The target is a bacterial RNA polymerase sigma factor 70 region 4 type 2 domain-containing protein.

Target sequence: MSAVIASEAARARMMMEQLPEKQRLAIAFRIDEGMSFREVGEMIGSSESAARVNYFHGIRRLRDLME

Starting nanobody, numbered sequentially along the chain: DVQLVESGGGLVQAGGSLRLSCAASGFTVRNSNMYWGRQAPGKGREWVSGIIAEGGYKAYASSVKGRFTISRDNAKNTLYLQMNNLKPEDTALYYCVKYRGYGDYSYEDPSNFFYWGQGTQVTVSS

A model of the two together, with the target as the first chain:
Amino acid sequence: MSAVIASEAARARMMMEQLPEKQRLAIAFRIDEGMSFREVGEMIGSSESAARVNYFHGIRRLRDLME
Amino acid sequence: DVQLVESGGGLVQAGGSLRLSCAASGFTVRNSNMYWGRQAPGKGREWVSGIIAEGGYKAYASSVKGRFTISRDNAKNTLYLQMNNLKPEDTALYYCVKYRGYGDYSYEDPSNFFYWGQGTQVTVSS
Repeated sequence: MSAVIASEAARARMMMEQLPEKQRLAIAFRIDEGMSFREVGEMIGSSESAARVNYFHGIRRLRDLME
Repeated sequence: DVQLVESGGGLVQAGGSLRLSCAASGFTVRNSNMYWGRQAPGKGREWVSGIIAEGGYKAYASSVKGRFTISRDNAKNTLYLQMNNLKPEDTALYYCVKYRGYGDYSYEDPSNFFYWGQGTQVTVSS
């Protein structure tokens, strides 16, 4: 696709490195692997509800970093 | 370039033990989120265990908890999976997996958050 879309994807990946580790991993497992939040929690050392919170906080933080 | 080379697989009787190794290059294992995944014949990929860089938290899927132990040797830049009390259900191709940070970014496939090695076969006979 266009260089603009590729640029935004690269920038998003750069901004993900600024997130707390559990938020970054929750996003990665959820988007890339389609894991349930229970499974995400298992892999990042949190409860299902904490994994959900980490995901949504991470997404919101990422959106704010991308502005 | 990131490289992950798994070894230590083989044929073992149920109840037996194996230790898998993952020799890593192109990055520091200590500073990385590392995992073991597996794929049994005719099945999808399954996440088995992980070790998180911050704090060193060790994760295990419920099916292997108490039997498998993940560890790392930072001096050798190597990840391990000690597998005890093996069951036929553990038969699979076992992969070393690394979370891809910014420096590892490849062009935009969402499945590209993780880099998977080539795998090492574990076969558990009854």

All structures and outcomes here come from computer prediction, and none has been checked by experiment.

What happens when the nanobody's Tyr102 goes to Phe and Phe113 to Trp? Both sit in CDR3, where Tyr102 rests on the target's Met14 and Glu17, and Phe113 lies against its Arg13, Met16, Ala28, Ile31 and Asp32. The mutant ranks far worse than the parent, here the starting design. It has no reliable docked position, but tryptophan may be too large for so enclosed a site.

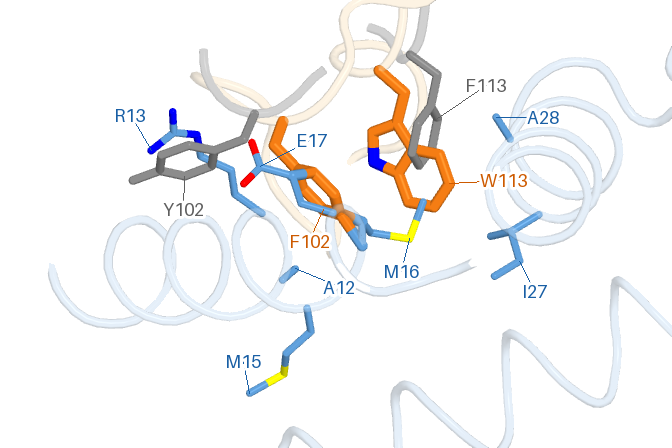
Phe113 to Trp and Tyr102 to Phe near the target's Arg13, Met16 and Glu17, with old side chains gray, new ones orange and target residues blue. In every panel, a dashed line is a polar contact in that particular model; the text counts only contacts that most of the models share.

How about Tyr35 to Trp, Ala53 to Thr, Tyr57 to Ser and Phe113 to Val? Tyr35, in CDR1, meets the target's Phe29, while in CDR2 Ala53 grazes its Glu21 and Tyr57 covers its Ile44 and Gly45. Binding is predicted to suffer badly. The complex is too uncertain to read, though valine would probably leave much of Phe113's site empty.

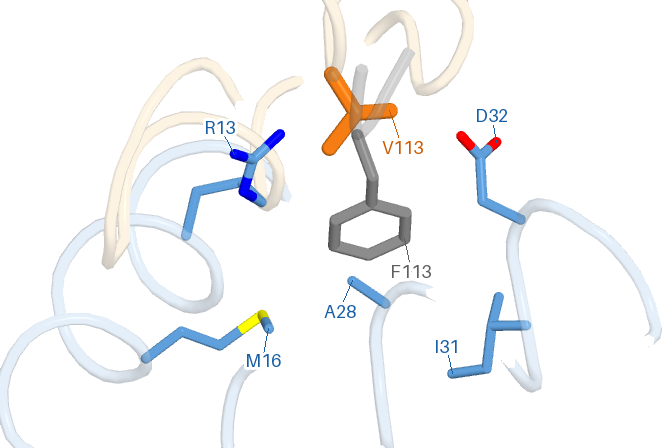
Phe113 to Val, overlaid on the parent's pose beside the target's Met16, Ala28 and Ile31.

What do Tyr102 to Ile and Phe114 to Tyr do together? Phe114, also in CDR3, contacts the target's Ala28, Phe29, Asp32 and Glu33. This pair ranks much worse, with no dependable placement. Losing the flat ring at 102 or pushing a hydroxyl into a partly nonpolar patch could each be responsible.

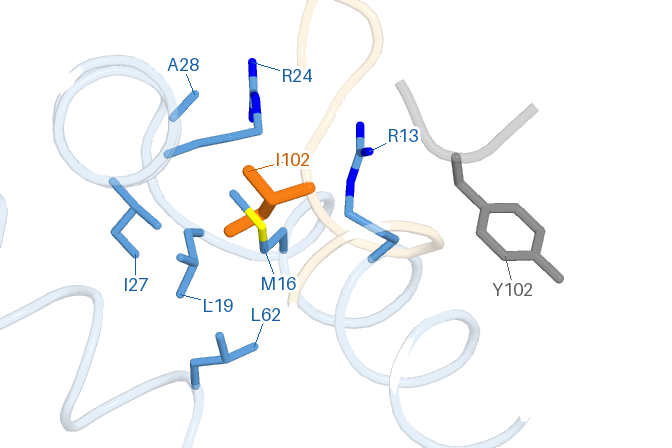
Tyr102 to Ile, overlaid on the parent's pose, with the target's Arg13, Met16 and Arg24.

What if Pro110 becomes Glu and Phe114 becomes Gly? Pro110, in CDR3, has no consistent contact with the target, whereas Phe114 covers its Ala28 and Phe29. The swaps are predicted to impair binding severely, and the docking becomes uncertain. Trading a rigid proline and an aromatic ring for flexible residues plausibly loosens the loop while removing nonpolar surface.

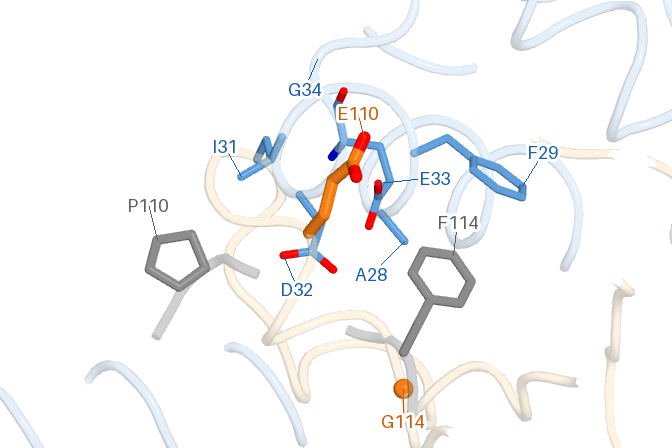
Pro110 to Glu and Phe114 to Gly, overlaid on the parent's pose near the target's Phe29, Asp32 and Glu33.

How does the design respond to Asn33 to Met and Glu54 to Asn? Asn33, in CDR1, hydrogen-bonds to the target's Glu21 and touches its Leu25. Glu54, in CDR2, makes a backbone hydrogen bond with the same Glu21, despite their matching charges. The mutant ranks worse. Met33 touches both target residues without the hydrogen bond, Asn54 loses steady contact, and the binder's Ile52 leaves Leu25. The weaker hold around Glu21 seems to outweigh any relief from repulsion.

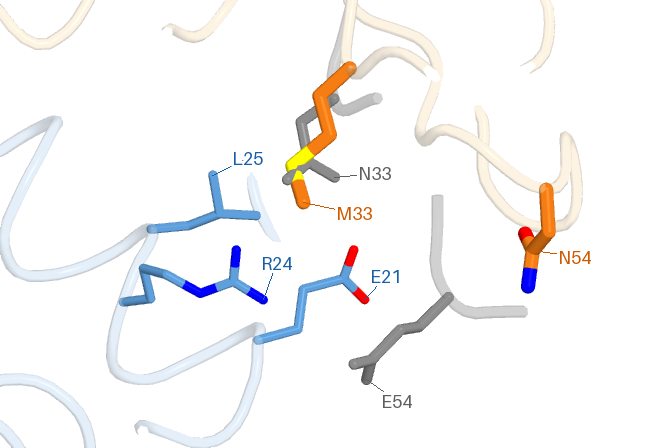
Asn33 to Met and Glu54 to Asn beside the target's Glu21, Arg24 and Leu25.

What comes of Asn33 to Ala, Glu54 to Asp, Arg100 to Leu and Gly101 to Ser? The first two work around the target's Glu21. In CDR3, Arg100 has a backbone hydrogen bond with the target's Arg13, and Gly101 brushes its Arg13 and Glu17. Predicted binding improves greatly, and this mutant becomes the parent.

Ala33 keeps only the Leu25 contact, Asp54 and Leu100 preserve the backbone bonds, and Ser101 just grazes Glu17. The binder's Tyr35 gains a hydrogen bond to the backbone of the target's Met43, and framework Trp47 gains one to the target's Glu33, although Phe113 and Phe114 give up some contact around Asp32. Removing a positive charge near Arg13 may help, as may smaller side chains that let the binder settle differently, but no swap can be credited alone.

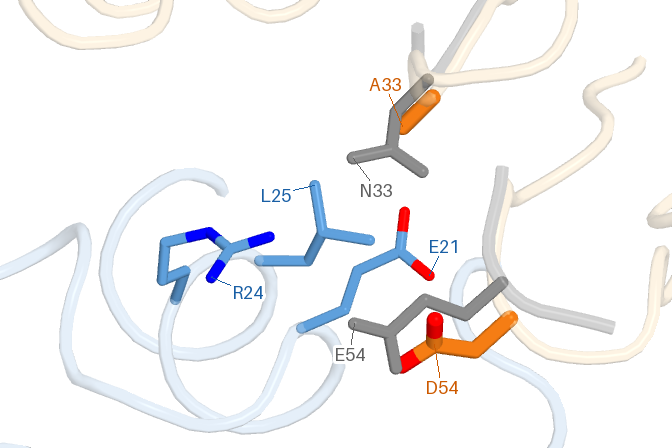
Asn33 to Ala and Glu54 to Asp beside the target's Glu21, Arg24 and Leu25.

Where do Tyr99 to Glu, Tyr107 to Trp, Pro110 to Leu and Phe113 to Tyr lead, all within CDR3? Tyr99 lies across the target's Arg24, Leu25 and Ala28, and Tyr107 touches its Ala10. Pro110 now meets the target's Ala9 and Ala10 and has a backbone bond with its Arg13. The result ranks far worse and cannot be placed with confidence. A charge against Leu25 and a hydroxyl in Phe113's site are both plausible costs.

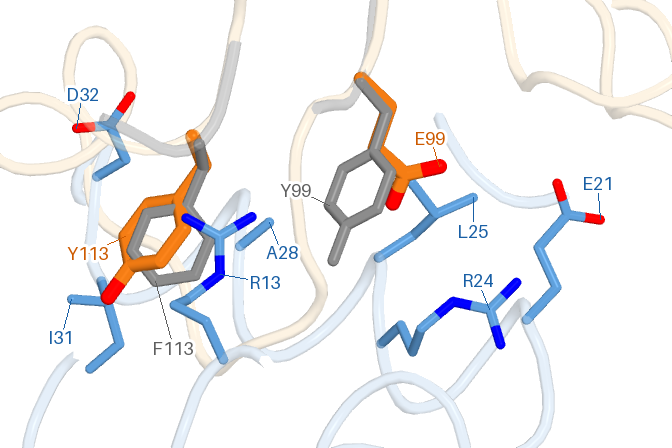
Tyr99 to Glu and Phe113 to Tyr, overlaid on the parent's pose near the target's Arg24, Leu25 and Ile31.

What is the effect of Tyr35 to Asp, Tyr99 to Arg, Tyr102 to Arg and Ser111 to Asp? Tyr35 contacts the target's Phe29 and Met43, Tyr99 its Leu25 patch, and Tyr102 its Arg13, Met14 and Glu17. Ser111, in CDR3, skims the target's Asp32. Predicted binding falls steeply, leaving no trustworthy complex. Charges probably substitute poorly for rings on these surfaces, and the arginines could also be repelled by the target's Arg13 and Arg24.

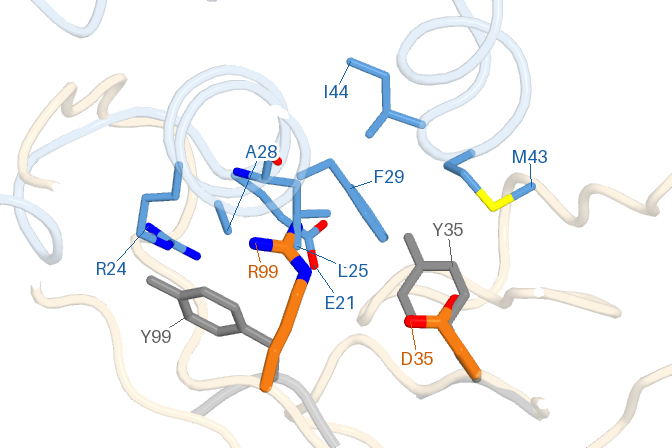
Tyr99 to Arg and Tyr35 to Asp, overlaid on the parent's pose near the target's Arg24, Phe29 and Met43.

How do Tyr57 to Arg, Tyr99 to Phe, Tyr102 to His and Ser111 to Phe fare? The tyrosines sit by the target's Ile44, Leu25 and Met14 respectively, with Ser111 close to its Asp32. They rank much worse than the parent. Positions 99 and 102 stay aromatic, so a ring alone may not suffice, but without a credible structure the other swaps remain equally suspect.

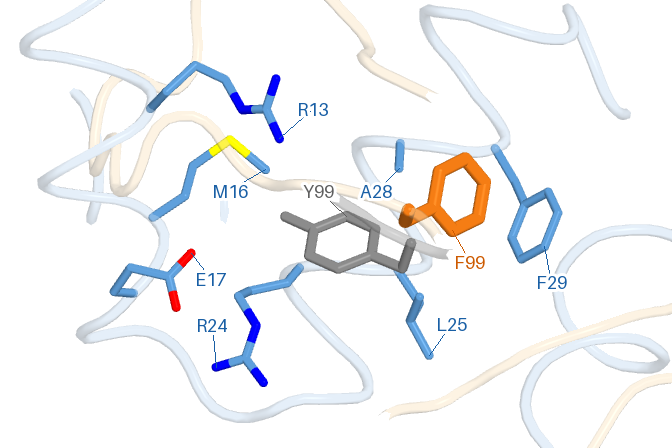
Tyr99 to Phe, overlaid on the parent's pose beside the target's Arg24, Leu25 and Ala28.

What about Ala59 to Val and Gly103 to Tyr? Ala59, in CDR2, touches the target's Met43, while Gly103, in CDR3, makes no lasting contact. The pair is predicted to improve binding and is carried into the new parent. Val59 stays on Met43, and Tyr103 reaches the target's Glu17. The binder's Ile52 also picks up the target's Ile44, and framework Ser62 forms a backbone hydrogen bond with its Glu42. Both swaps likely add contact surface where there was room, though their shares cannot be separated.

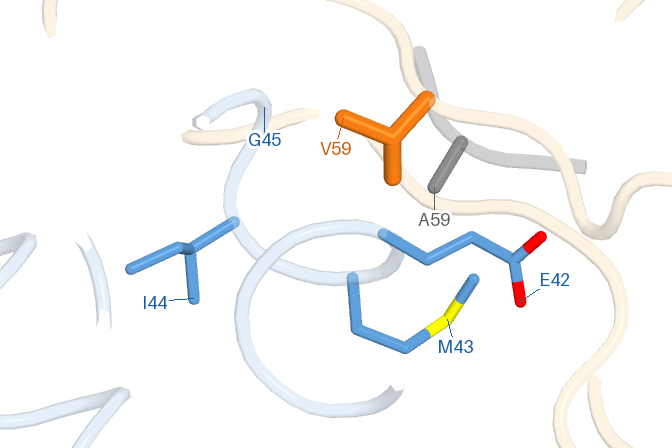
Ala59 to Val beside the target's Glu42, Met43 and Ile44.

What follows from Asp54 to Tyr, Tyr99 to Leu, Ser111 to Arg and Asn112 to Trp? Asp54 holds the target's Glu21, Tyr99 covers its Leu25, and Ser111 borders its Asp32. Asn112, in CDR3, has a backbone hydrogen bond with the target's Arg13. This mutant ranks far worse, with no settled docking. Bulky replacements may crowd the loops, and leucine may not cover what Tyr99 did.

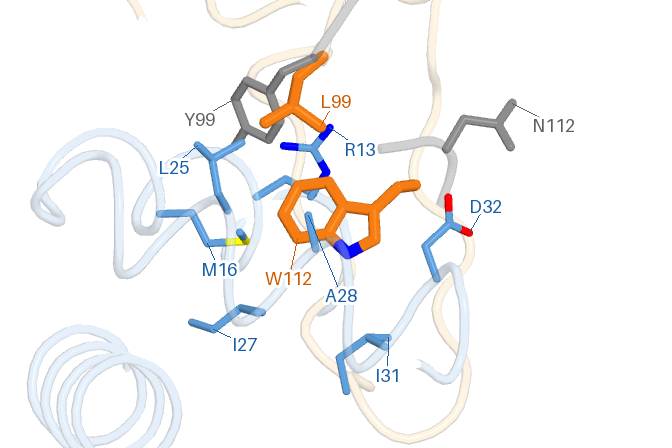
Tyr99 to Leu and Asn112 to Trp, overlaid on the parent's pose near the target's Arg13, Leu25 and Ala28.

And Tyr35 to Ser, Asp54 to Ser, Tyr99 to Gln and Tyr107 to Arg? The first three contact the target's Met43, Glu21 and Leu25 respectively, while Tyr107 now only brushes its Ala10. A large loss of binding is predicted. The geometry is unreliable, but smaller polar residues at 35 and 99 would presumably uncover the target's nonpolar middle.

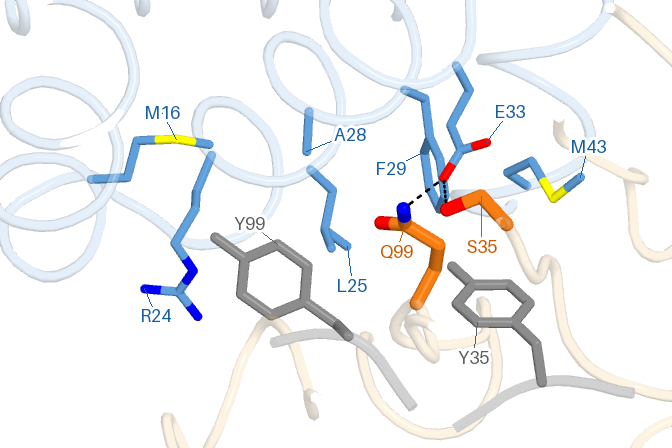
Tyr99 to Gln and Tyr35 to Ser near the target's Leu25, Phe29 and Met43.

What changes with Ile52 to Thr and Tyr103 to Arg? Ile52, in CDR2, spans the target's Glu21, Leu25 and Ile44, and Tyr103 leans on its Glu17. The mutant ranks worse. Thr52 retains only Glu21, and Arg103 makes no steady contact despite the acid nearby. The binder's Trp47, Asp54 and Ser62 also lose their hydrogen bonds to the target. Threonine is probably too small and polar to bridge Leu25 and Ile44, though Arg103 may share the blame.

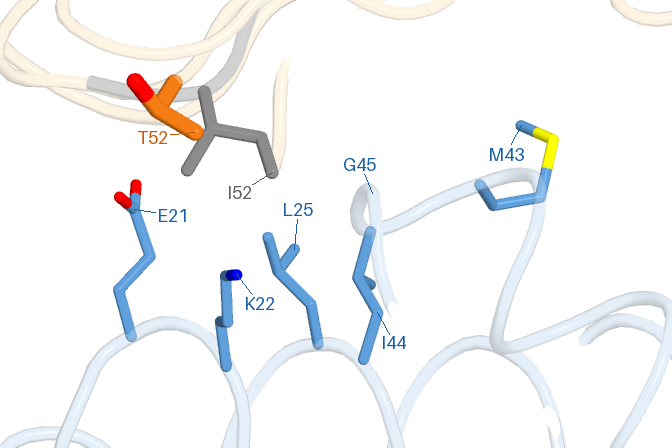
Ile52 to Thr beside the target's Glu21, Leu25 and Ile44.

How do Ala33 to Leu, Leu100 to Tyr, Tyr102 to Trp and Phe113 to Tyr play out? Ala33 touches the target's Leu25, and the other three all adjoin its Arg13. Together they are predicted to impair binding sharply, and no convincing arrangement emerges. Every swap adds volume, so crowding is a reasonable guess.

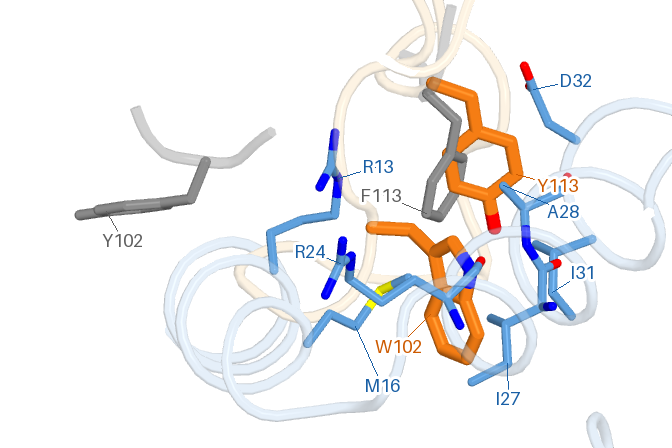
Tyr102 to Trp and Phe113 to Tyr, overlaid on the parent's pose near the target's Arg13, Met16 and Ile31.

What do Tyr35 to Asn and Tyr103 to Thr bring? Tyr35 lies against the target's Phe29 and Met43 and hydrogen-bonds to the latter's backbone, while Tyr103 meets its Glu17. The ranking is much worse and the docking unresolved. Tyr35 is the likelier loss, since earlier parents docked with just glycine at 103 and asparagine has far less reach than tyrosine.

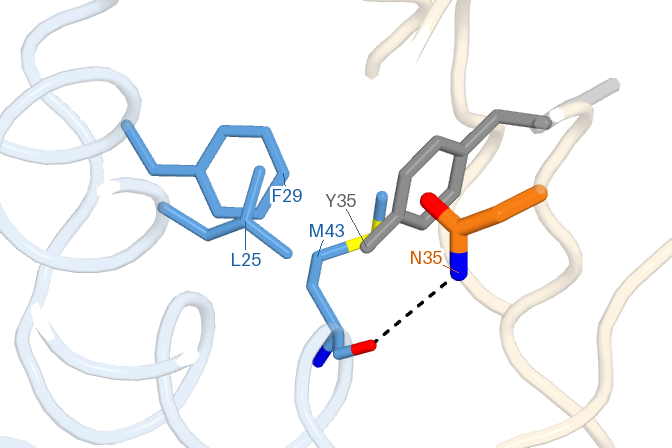
Tyr35 to Asn beside the target's Leu25, Phe29 and Met43.

What happens with Ala53 to Ser, Val59 to Ile, Ser101 to Leu and Phe114 to Tyr? Ala53 now has a backbone bond with the target's Glu21, Val59 touches its Met43, Ser101 grazes its Arg13 and Glu17, and Phe114 covers its Ala28 and Phe29. Predicted binding is far weaker. No reliable contacts are available to explain it, although Tyr114 also appeared in an earlier mutant that ranked poorly.

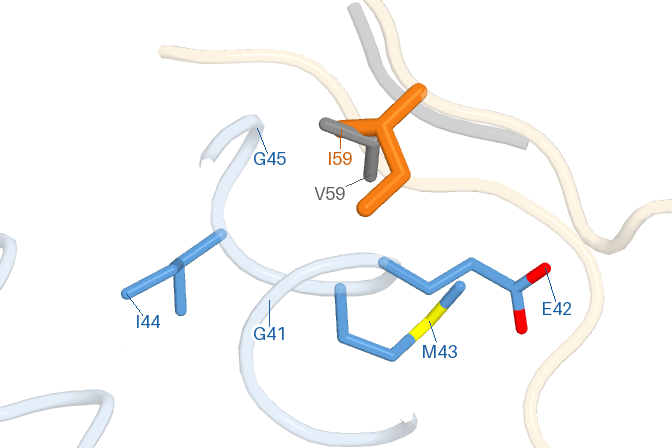
Val59 to Ile, overlaid on the parent's pose beside the target's Glu42, Met43 and Ile44.

How about Val59 to Glu, Ser101 to Ile, Tyr107 to Phe and Asn112 to Thr? Val59 sits on the target's Met43, Ser101 and Asn112 are near its Arg13, and Tyr107 skims its Ala10. The combination ranks far below the parent, with its position on the target in doubt. Glu59 would put an acid near the target's Glu42, and branched side chains at 101 and 112 might distort CDR3.

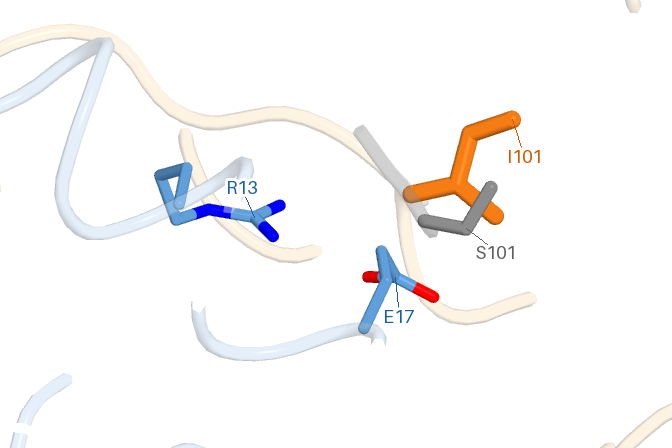
Ser101 to Ile, overlaid on the parent's pose beside the target's Arg13 and Glu17.

Where do Ile52 to Leu, Asp54 to Gly, Tyr99 to Asp and Asn112 to Phe leave the design? The first three line the target's Glu21 and Leu25 region, and Asn112 bonds with its Arg13. They are predicted to impair binding heavily. The complex is again poorly defined, but a short acid replacing Tyr99 looks especially ill suited to Leu25 and Ala28.

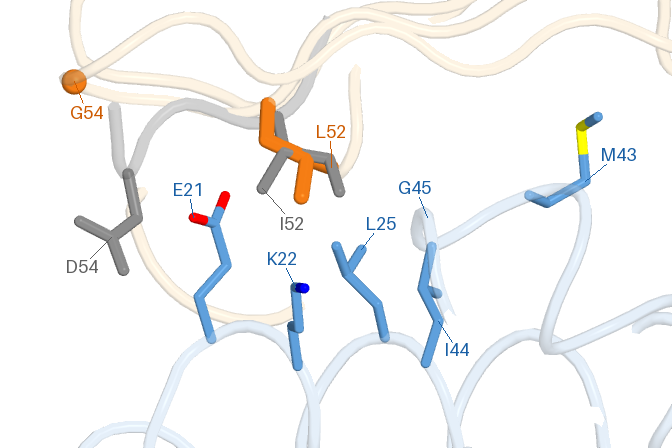
Ile52 to Leu and Asp54 to Gly, overlaid on the parent's pose near the target's Glu21, Leu25 and Ile44.

What results from Tyr102 to Asn and Tyr103 to Phe? Tyr102 contacts the target's Arg13, Met14 and Glu17, with a backbone hydrogen bond to Glu17, which Tyr103 also touches. This mutant ranks worse. Asn102 keeps only Met14, while Phe103 stays on Glu17 and the binder's Ser101 makes firmer contact there. The loss therefore probably comes from the reduced coverage at 102.

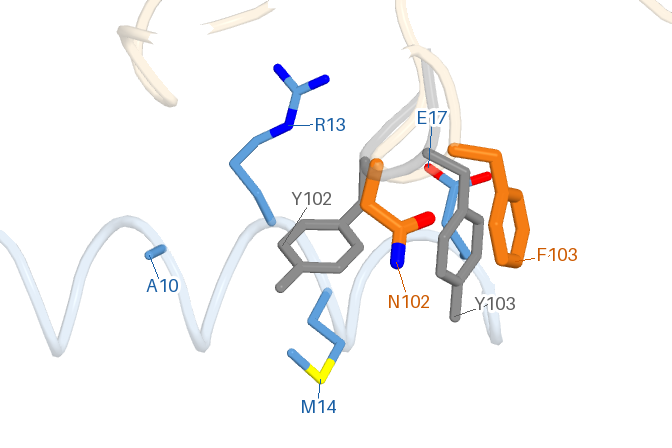
Tyr102 to Asn and Tyr103 to Phe near the target's Arg13, Met14 and Glu17.

The best design overall carries Asn33 to Ala, Glu54 to Asp, Ala59 to Val, Arg100 to Leu, Gly101 to Ser and Gly103 to Tyr. It ranks far better than the start, and its interface is predicted with confidence.

Final sequence: DVQLVESGGGLVQAGGSLRLSCAASGFTVRNSAMYWGRQAPGKGREWVSGIIADGGYKVYASSVKGRFTISRDNAKNTLYLQMNNLKPEDTALYYCVKYLSYYDYSYEDPSNFFYWGQGTQVTVSS

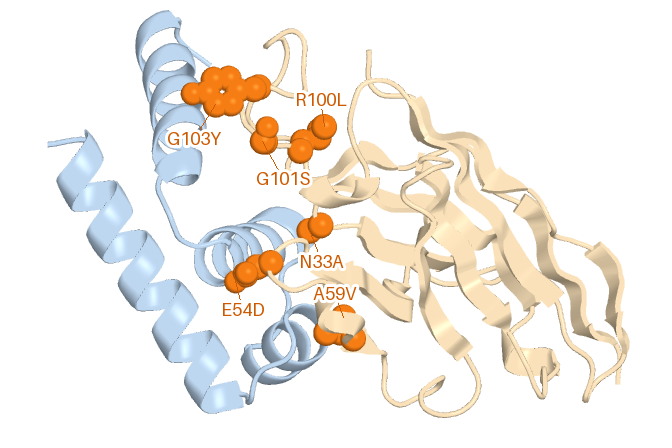
The final complex, with the target pale blue, the binder pale orange and the changed side chains as orange spheres.

The predictions favor a binder that covers this target's helical face with closely fitted aromatic rings. That means Tyr99 on the target's Arg24, Leu25 and Ala28, Phe113 among its Met16, Ala28 and Ile31, and Phe114 on its Phe29. Tyr35 and Trp47 cover the target's Phe29 and Met43 while supplying hydrogen bonds, and Tyr102, helped by a ring at 103, covers the stretch from its Arg13 to Glu17.

Around these rings, the favored residues are compact or aliphatic: Ala33 and Ile52 by the target's Leu25, Val59 on its Met43, and uncharged Leu100 and Ser101 near its Arg13. The target's Arg13 and Glu21 are held largely through backbone hydrogen bonds, with Asp54 accommodated beside Glu21 despite its charge. Because swaps always came in groups, the evidence for any single position is indirect. Even so, the predictions argue against charges or small polar residues on the nonpolar patches, extra bulk in already filled sites, and even conservative replacements of the rings at 35, 99, 102, 113 and 114.